# Designing a Nanobody Against an AsnC Family Protein

The target is an AsnC family protein from Rhodobacterales.

Target sequence: MRATFVQLRCKPGQTYKVAEQIMLKELHSELYSTSGDWDLLIKLYIPEDQDIGKFINEMLVDVAGVERSLTTLTFKAF

Starting nanobody, numbered sequentially rather than by an antibody scheme: QVQLAESGGGLVQAGGSLRLSCAASGRTDGTYPQGWFRQAPGKERDFVAGIGWNGRSIYYADSVKGRFTITRDNYKNTLYLQMDSLKPEDTAVYYCKGHHYNPGTYEHETVWGQGTLVTVSS

Here is the predicted structure of the unmutated complex.
């Protein structure tokens, strides 16, 4: 497995609620609020045989406050 | 882009039933209807029911378990919510939620329908 990073852009005023929902799913290894154009940063380990689009969709199925996400794959840790 | 359109809302007495539909136009780029949320006046939009990519994972809010059933017709690209044993507390605007996924950029975008009003009278 390789680290995968997901940035979430949340509806204004919803970032804290979204963060709590993500914490309860216990899928992440790390979760941060961030400055800039994105509101949350999630570090995940997604099994290599799993479709990333499906994984993110399933993670967010019951979360209303996420407007967009961006997933960044990694290839090598130094 | 993909449009989601809800239908089937209306006025019904407590104990009654309704079936909501959410049609997606254009099966493009991995977008499809995924779930239902509802929003009562003055409240936030709350989760009601959702279904996974292959229909293997089905999710319900505790308040609707045993009364509501979510299904999806992948051929018609349509999501349904069968609502039985309706209660006044179920009164809300019901929204269909979907995701647009771009595999070239690894971006997801949430897509909402316009909403359909369900009113349950006592």
């Amino acid at each position: 497995m390789r680290a995968t990073f997901v940035q979430l852009r949340c509806k204004p005023g919803q970032t804290y609620k979204v963060a709590e929902q993500i914490m309860l799913k216990e899928l992440h290894s790390e979760l941060y609020s961030t400055s800039g154009d994105w509101d949350l940063l999630i570090k995940l380990y997604i099994p290599e045989d799993q479709d990333i689009g499906k994984f993110i969709n399933e993670m967010l199925v019951d979360v209303a406050g996420v407007e967009r996400s961006l997933t960044t794959l990694t290839f090598k840790a130094f | 882009q993909v449009q989601l359109a809800e239908s089937g809302g209306g006025l019904v007495q407590a104990g009654g039933s309704l079936r909501l539909s959410c049609a997606a136009s254009g099966r493009t780029d991995g977008t499809y209807p995924q779930g239902w949320f509802r929003q009562a006046p003055g409240k936030e939009r709350d989760f009601v029911a959702g279904i996974g990519w292959n229909g293997r994972s089905i999710y319900y809010a505790d308040s609707v378990k045993g009364r509501f059933t979510i299904t999806r017709d992948n051929y018609k690209n349509t999501l349904y919510l069968q609502m039985d044993s309706l209660k006044p507390e179920d009164t809300a605007v019901y929204y269909c939620k979907g995701h647009h996924y771009n595999p070239g950029t690894y971006e997801h975008e949430t897509v909402w329908g316009q909403g359909t009003l369900v009113t349950v009278s006592s």

Every structure and outcome here is a computed view of the interface, not a laboratory result.

## The binder's CDR3 and CDR1 loops

Round 1 changes H to Q at position 99, in CDR3. Association with the target is predicted to be favored over that of the starting design. H99 packs against the target's N57, whereas Q99 only grazes it, and the binder's H108 loses a hydrogen bond to target S69. These contacts do not explain the gain. The variant becomes the current lead.

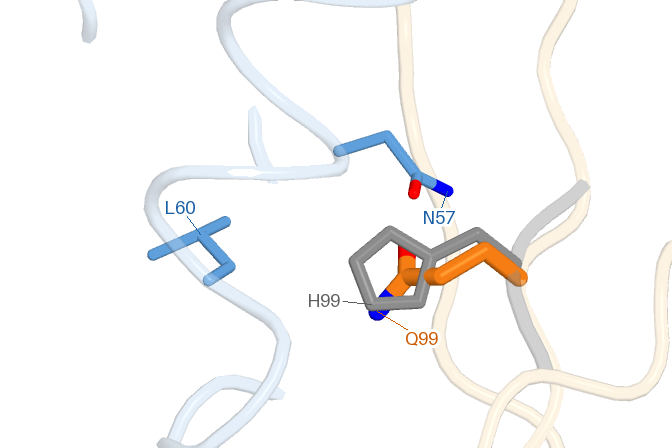
H to Q at position 99 near target N57 and L60, with the old side chain gray, the new one orange and target residues blue. Dashes in these pictures mark polar contacts in a single prediction; a bond that most other predictions lack is treated as absent in the text.

Round 2 changes P to L at position 33, in CDR1. The modelled complex appears more stable than the current lead's, and L33 is kept. Neither residue makes steady contact with the target, but the binder's Y106 gains packing against target I52. Removing proline's backbone constraint may help indirectly.

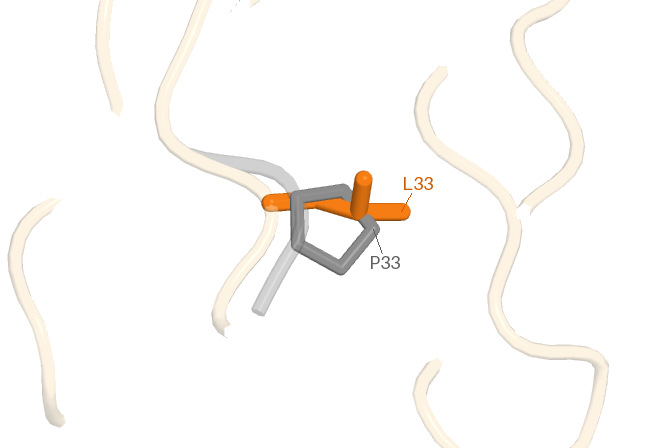
P to L at position 33, with no target residue close enough to draw.

Round 3 makes three CDR3 changes: K to V at position 97, Y to P at 106 and E to Q at 107. The binder is predicted to stick far worse than the current lead, and no reliable pose emerges. K97 donates hydrogen bonds to the backbone of target L60 and V63, Y106 pairs its backbone with target T71, and E107 forms a salt bridge with target R68. Valine lacks the amine, proline the backbone NH and glutamine the charge, so any of them could be responsible.

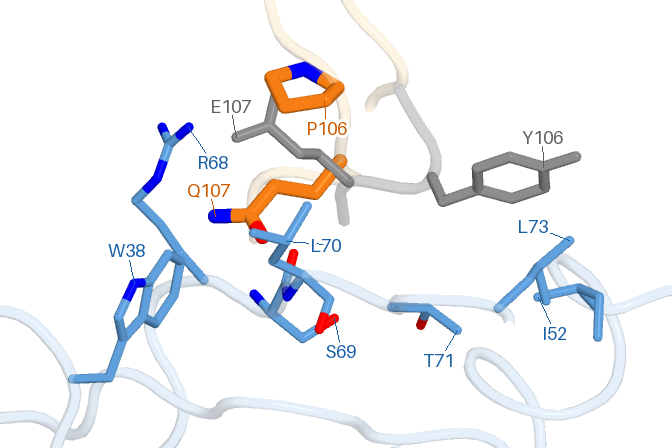
Y to P at position 106 and E to Q at 107, laid onto the earlier pose near target R68, L70 and T71.

## Around the target's G53 and N57

Round 4 changes Y to T at position 101, in CDR3. This variant is predicted to bind far less tightly than the current lead. Y101 rests on the target's helical G53, where the absence of a side chain leaves room for a ring. Threonine makes no steady contact, probably because it is too short, and the binder's H108 also loses its hydrogen bond to the backbone of that glycine.

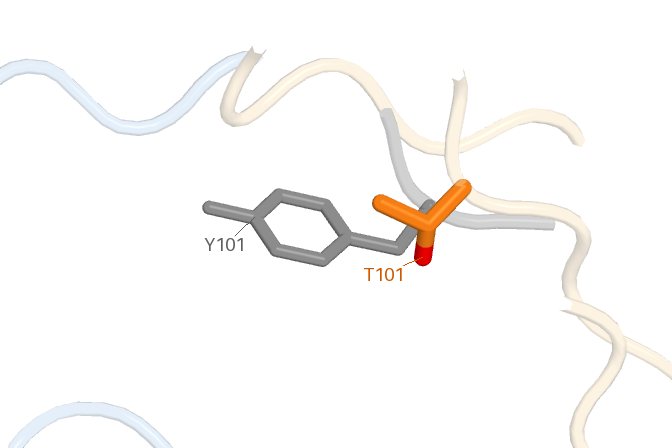
Y to T at position 101, with the old binder laid onto the new pose and no target residue close enough to draw.

Round 5 changes H to I at position 108, also in CDR3. The binder is expected to bind far less avidly than the current lead. H108 hydrogen-bonds to the backbone of target G53 and packs against G53 and I56. Isoleucine retains only the backbone pairing with target S69, so in this setting it seems to replace neither the histidine's polar contact nor its packing.

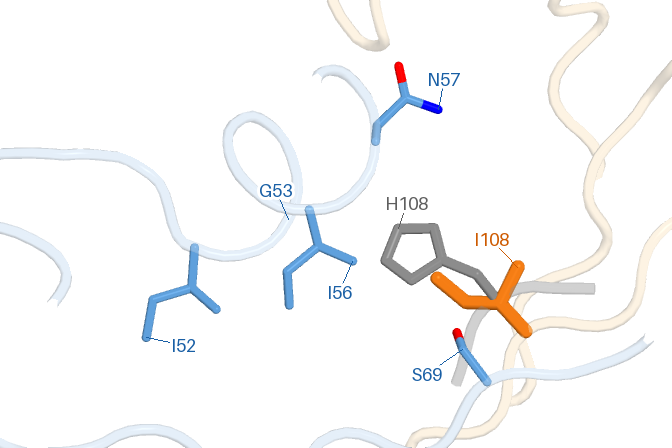
H to I at position 108, near target G53, I56 and S69.

Round 6 changes Y to F at position 106 and E to D at 107. Predicted association is strongly disfavored relative to the current lead, and the binder cannot be placed with confidence. Y106 packs on target I52, T71 and L73, while E107 reaches target R68 and L70. Losing a hydroxyl and shortening an acid look conservative, but the pair is poorly tolerated, and their effects cannot be separated.

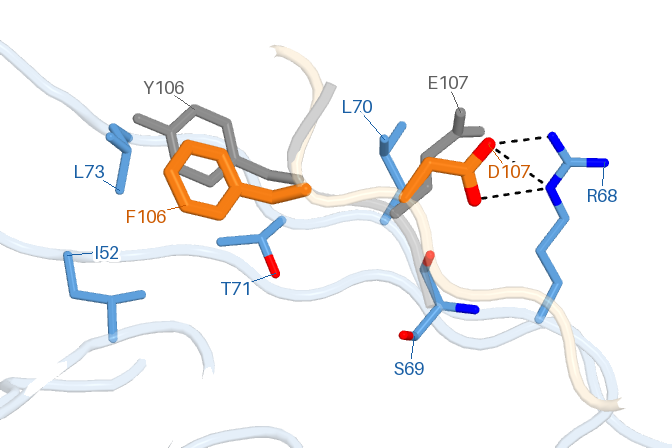
Y to F at position 106 and E to D at 107, near target I52, R68, L70, T71 and L73.

Round 7 changes Q to F at position 34, Y to H at 101 and E to R at 109. The computed complex appears far less stable than the current lead's, with no dependable pose. Phenylalanine cannot make the hydrogen bonds from Q34, in CDR1, to target N57. Histidine shrinks the ring against target G53, and arginine puts a like charge where E109 forms a salt bridge with target R68. Each is a plausible cause.

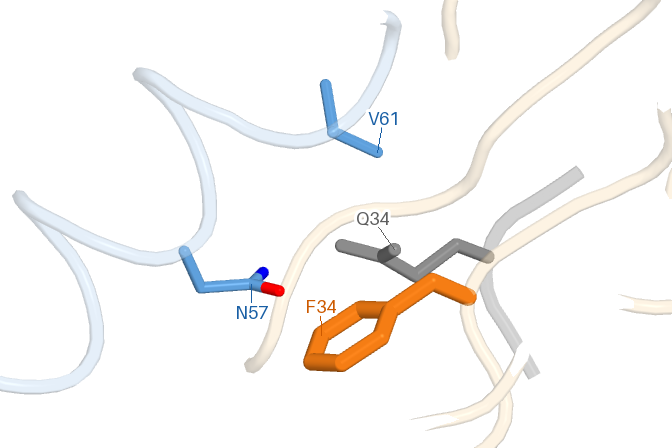
Q to F at position 34, near target N57 and V61.

Round 8 changes Y to H at position 101 and H to L at 108. In the model, this binder sticks far worse than the current lead. H101 makes no steady contact, and L108 keeps only the backbone pairing with target S69. Both positions thus let go of target G53, though their shares of the loss are unknown.

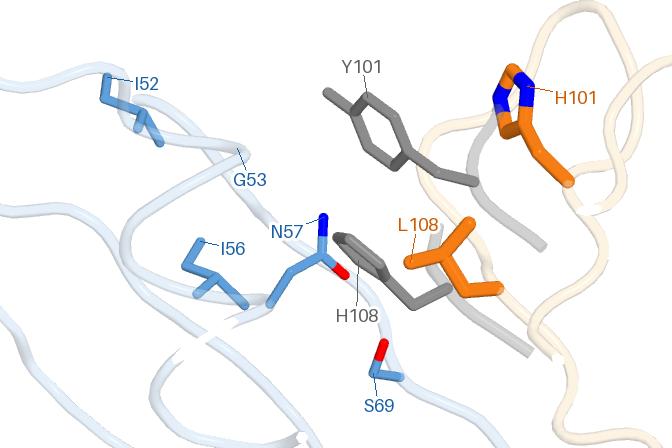
H to L at position 108 and Y to H at 101, near target G53, I56 and S69.

Round 9 changes Y to E at position 101. The variant is predicted to bind much less tightly than the current lead. The packing on target G53 disappears, as do the hydrogen bonds from the binder's Q34 to target N57. New contacts from binder S57 and Y59 to target E58 do not compensate. Threonine, histidine and glutamate all lose touch with the target here, suggesting a need for a large ring.

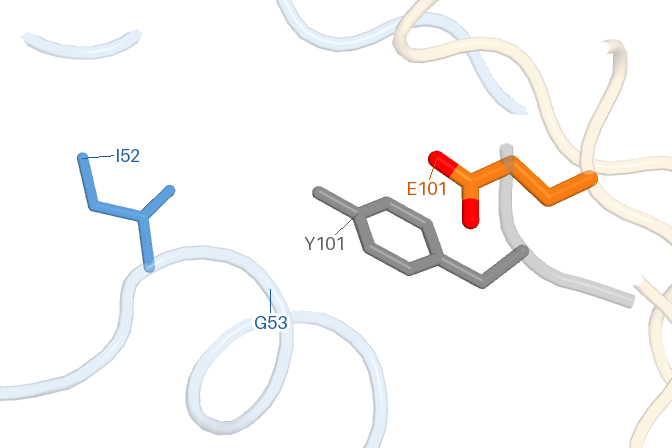
Y to E at position 101, near target I52 and G53.

## The target's V61 and neighboring strand

Round 10 changes Q to I at position 34 and I to Y at 51, in CDR2. The binder should, by prediction, bind far less avidly than the current lead. I34 still packs on target V61 but cannot hydrogen-bond to target N57, while either residue at 51 only brushes V61. The lost polar contacts are the more visible cause, though neither change is tested alone.

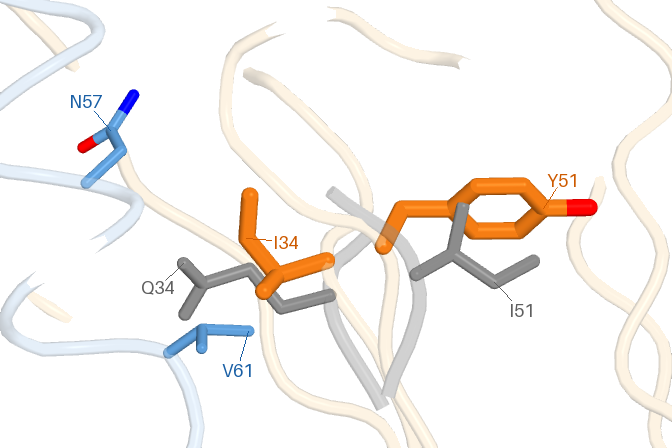
Q to I at position 34 and I to Y at 51, near target N57 and V61.

Round 11 changes T to V at position 110, in CDR3. Computed association is disfavored relative to the current lead. Valine has nearly the shape of threonine and preserves the backbone pairing and packing with target E67. It lacks the hydroxyl that bonds to the backbone of target V66, however, and nothing visible makes up for that here.

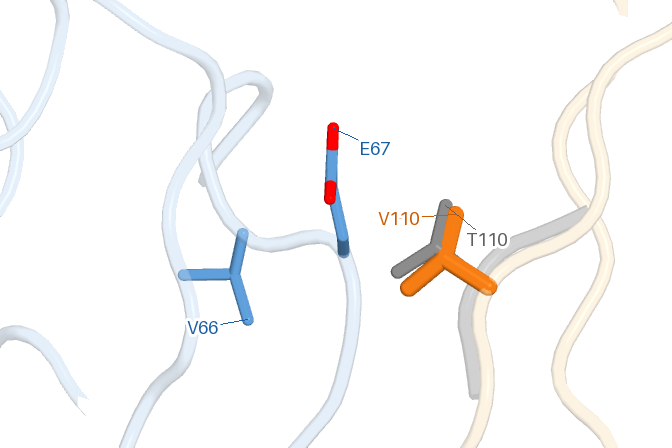
T to V at position 110, near target V66 and E67.

Round 12 changes G to V at position 50, in CDR2. The predicted complex appears less stable than the current lead's. Valine adds packing on target V61 and D62, but the binder's Y59 loses both its hold on V61 and its hydrogen bond to target E58. The added bulk seems to displace a useful neighbor.

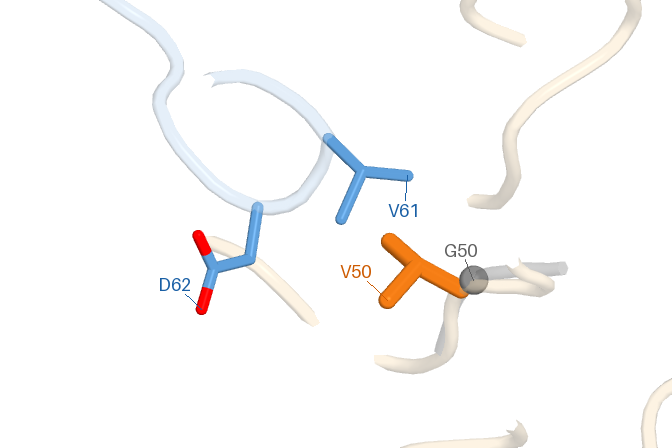
G to V at position 50, near target V61 and D62.

## CDR2 and the backbone pairing of CDR3

Round 13 changes G to N at position 30, N to D at 54 and Y to L at 106. The binder is predicted to stick better than the current lead, and all three are carried forward. Position 30, in CDR1, still has no steady contact. In CDR2, N54 hardly meets the target, whereas D54 forms a salt bridge with the target's K54, albeit near the like-charged target E58. L106 gives up target I52 but keeps the packing on T71 and L73 and the backbone pairing. The salt bridge may help, but no single change can be credited.

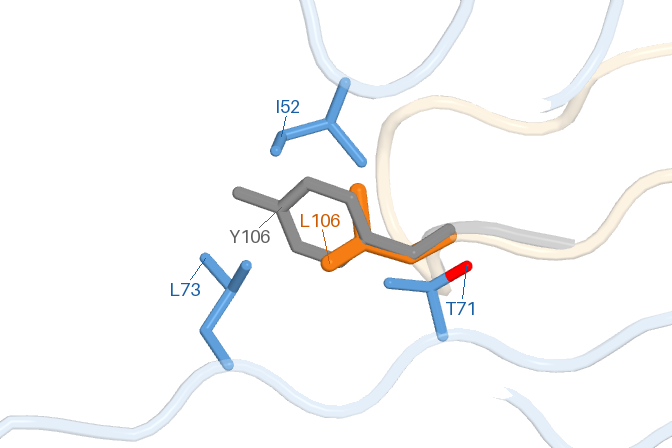
Y to L at position 106, near target I52, T71 and L73.

Round 14 changes H to I at position 108 in this new lead. The variant is predicted to bind far less tightly than the current lead. The histidine here packs on target G53, I56 and N57 and hydrogen-bonds to G53 and S69. As in round 5, isoleucine keeps only the backbone pairing with S69, and the binder's Q34 loosens its grip on N57.

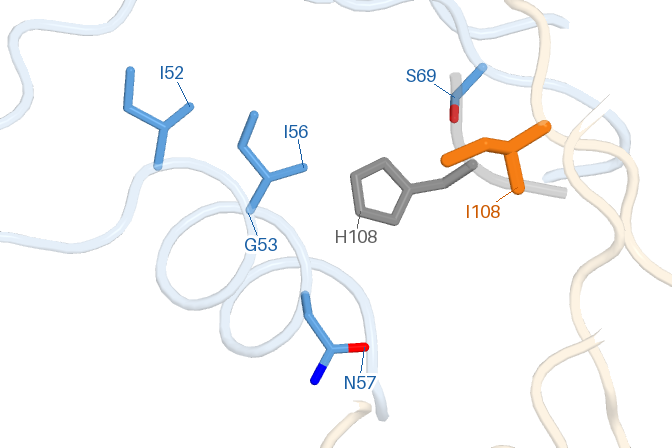
H to I at position 108, near target G53, I56, N57 and S69.

Round 15 changes Y to E at position 32, in CDR1, and H to I at 108. The binder is expected to bind less avidly than the current lead. E32 loses the tyrosine's faint contact with target N57, I108 again offers only backbone pairing, and the binder's Q34 releases N57. The penalty is milder than in round 14, for reasons the contacts leave unclear.

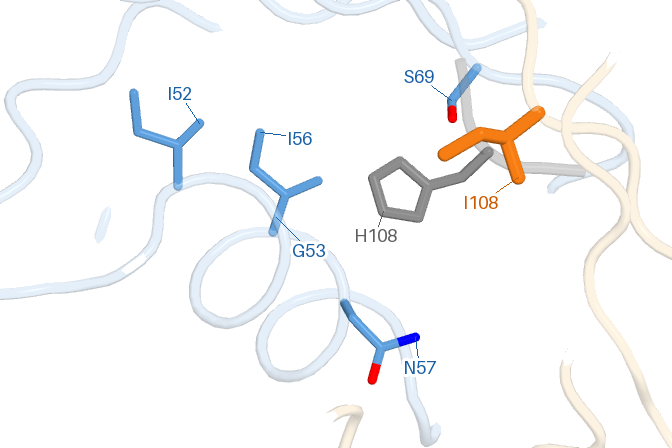
H to I at position 108, near target G53, I56 and N57.

Round 16 changes G to L at position 50, T to I at 105 and L to D at 106. Modelled association is strongly disfavored relative to the current lead, and no credible pose is found. T105 only skims target L70 and T71. Leucine may crowd target V61, and aspartate would put a charge against the nonpolar target L73, but the causes cannot be disentangled.

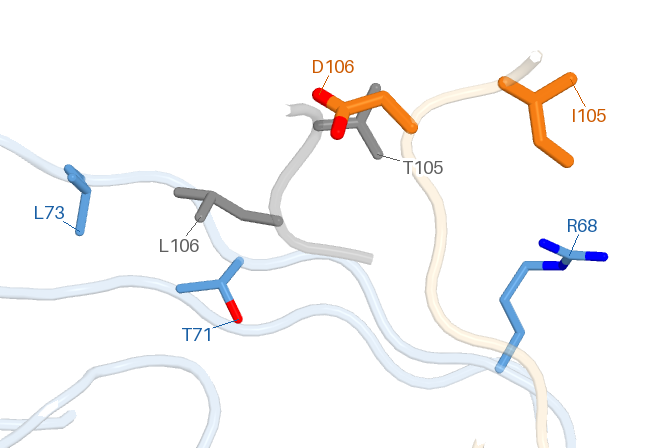
L to D at position 106 and T to I at 105, laid onto the earlier pose near target R68, T71 and L73.

Round 17 changes H to I at position 108 and T to V at 110. The computed complex appears more stable than the current lead's, and both changes are kept. The side-chain hydrogen bonds of both positions are gone, but I108 now packs on target I56 and N57, V110 packs on target V66 and E67, and both backbone pairings survive. The binder's K97 and Q99 gain hydrogen bonds to the backbone of target V61 and N57, respectively.

Each change fares poorly alone, although V110 is tried alone only in an earlier lead. Together they may let the loop settle into a nonpolar fit that neither reaches separately.

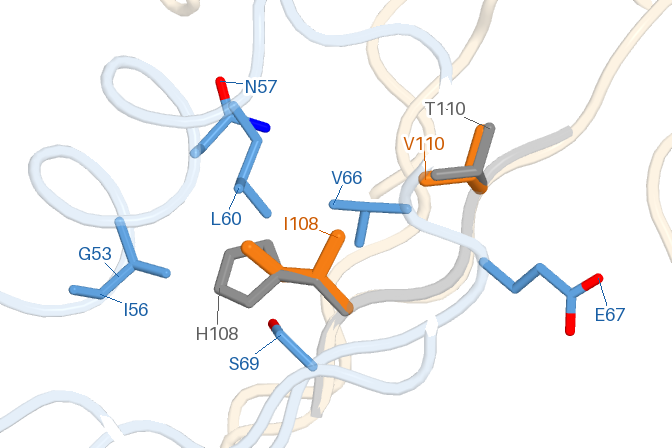
H to I at position 108 and T to V at 110, near target I56, N57, V66, E67 and S69.

Round 18 changes L to I at position 106. The binder is predicted to stick worse than the current lead. Contacts with target T71 and L73 persist, but binder K97 and Q99 lose their new hydrogen bonds, and Q99 leaves target L60. Branching closer to the backbone may shift the loop.

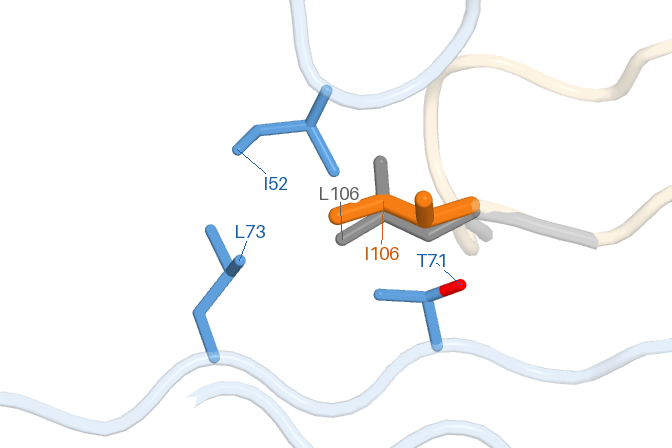
L to I at position 106, near target I52, T71 and L73.

## CDR1 and the target helix

Round 19 changes Y to E at position 32 and Q to M at 34. This variant is predicted to bind less tightly than the current lead. Neither new residue holds steady contact, so the hydrogen bond from Q34 to target N57 and its packing on V61 are lost. Binder L33 picks up packing on both, apparently without making up the difference.

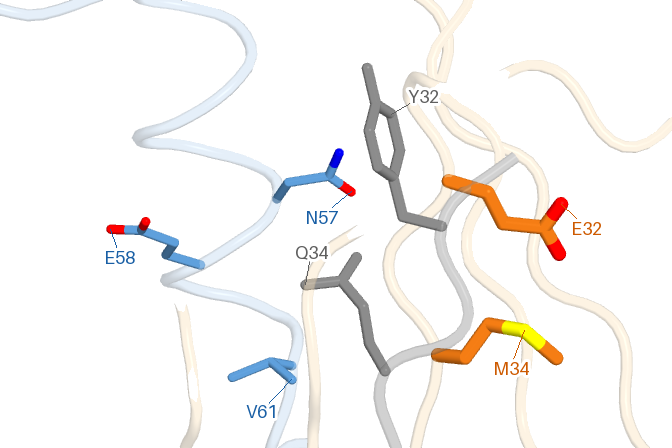
Q to M at position 34 and Y to E at 32, near target N57, E58 and V61.

## What the target wants from a binder

The best design comes from round 17, carrying N30, L33, D54, Q99, L106, I108 and V110. It is predicted to bind far better than the starting design, with a confidently modelled interface.

Final sequence: QVQLAESGGGLVQAGGSLRLSCAASGRTDNTYLQGWFRQAPGKERDFVAGIGWDGRSIYYADSVKGRFTITRDNYKNTLYLQMDSLKPEDTAVYYCKGQHYNPGTLEIEVVWGQGTLVTVSS

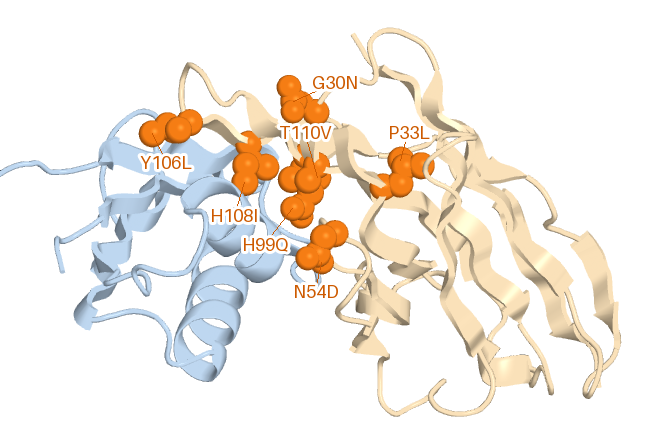
The whole final complex, with the target pale blue, the binder pale orange and side chains that differ from the start as orange spheres.

The predictions favor a CDR3 whose positions 106, 108 and 110 pair their backbones with target T71, S69 and E67. Leucine suits 106 better than isoleucine, and nonpolar I108 and V110 are favored as a pair.

Against the target helix, they favor a large ring at binder position 101, a hydrogen-bonding glutamine at 34, glutamine over histidine at 99, and glycine at 50. Binder K97 bonds to the target backbone, while W53 and D54 meet target K54, and Y59 meets target E58 and V61. The framework's F37, F47 and W112 cover target D62 to A64, and its E44 pairs with target K17. These supporting residues are not tested individually.

The predictions argue against smaller or acidic residues at 101, bulk at 50, and introducing I108 or V110 without its partner. Nonpolar residues at 34 and replacements for E107 or E109 also warrant caution, although they appear only alongside other changes.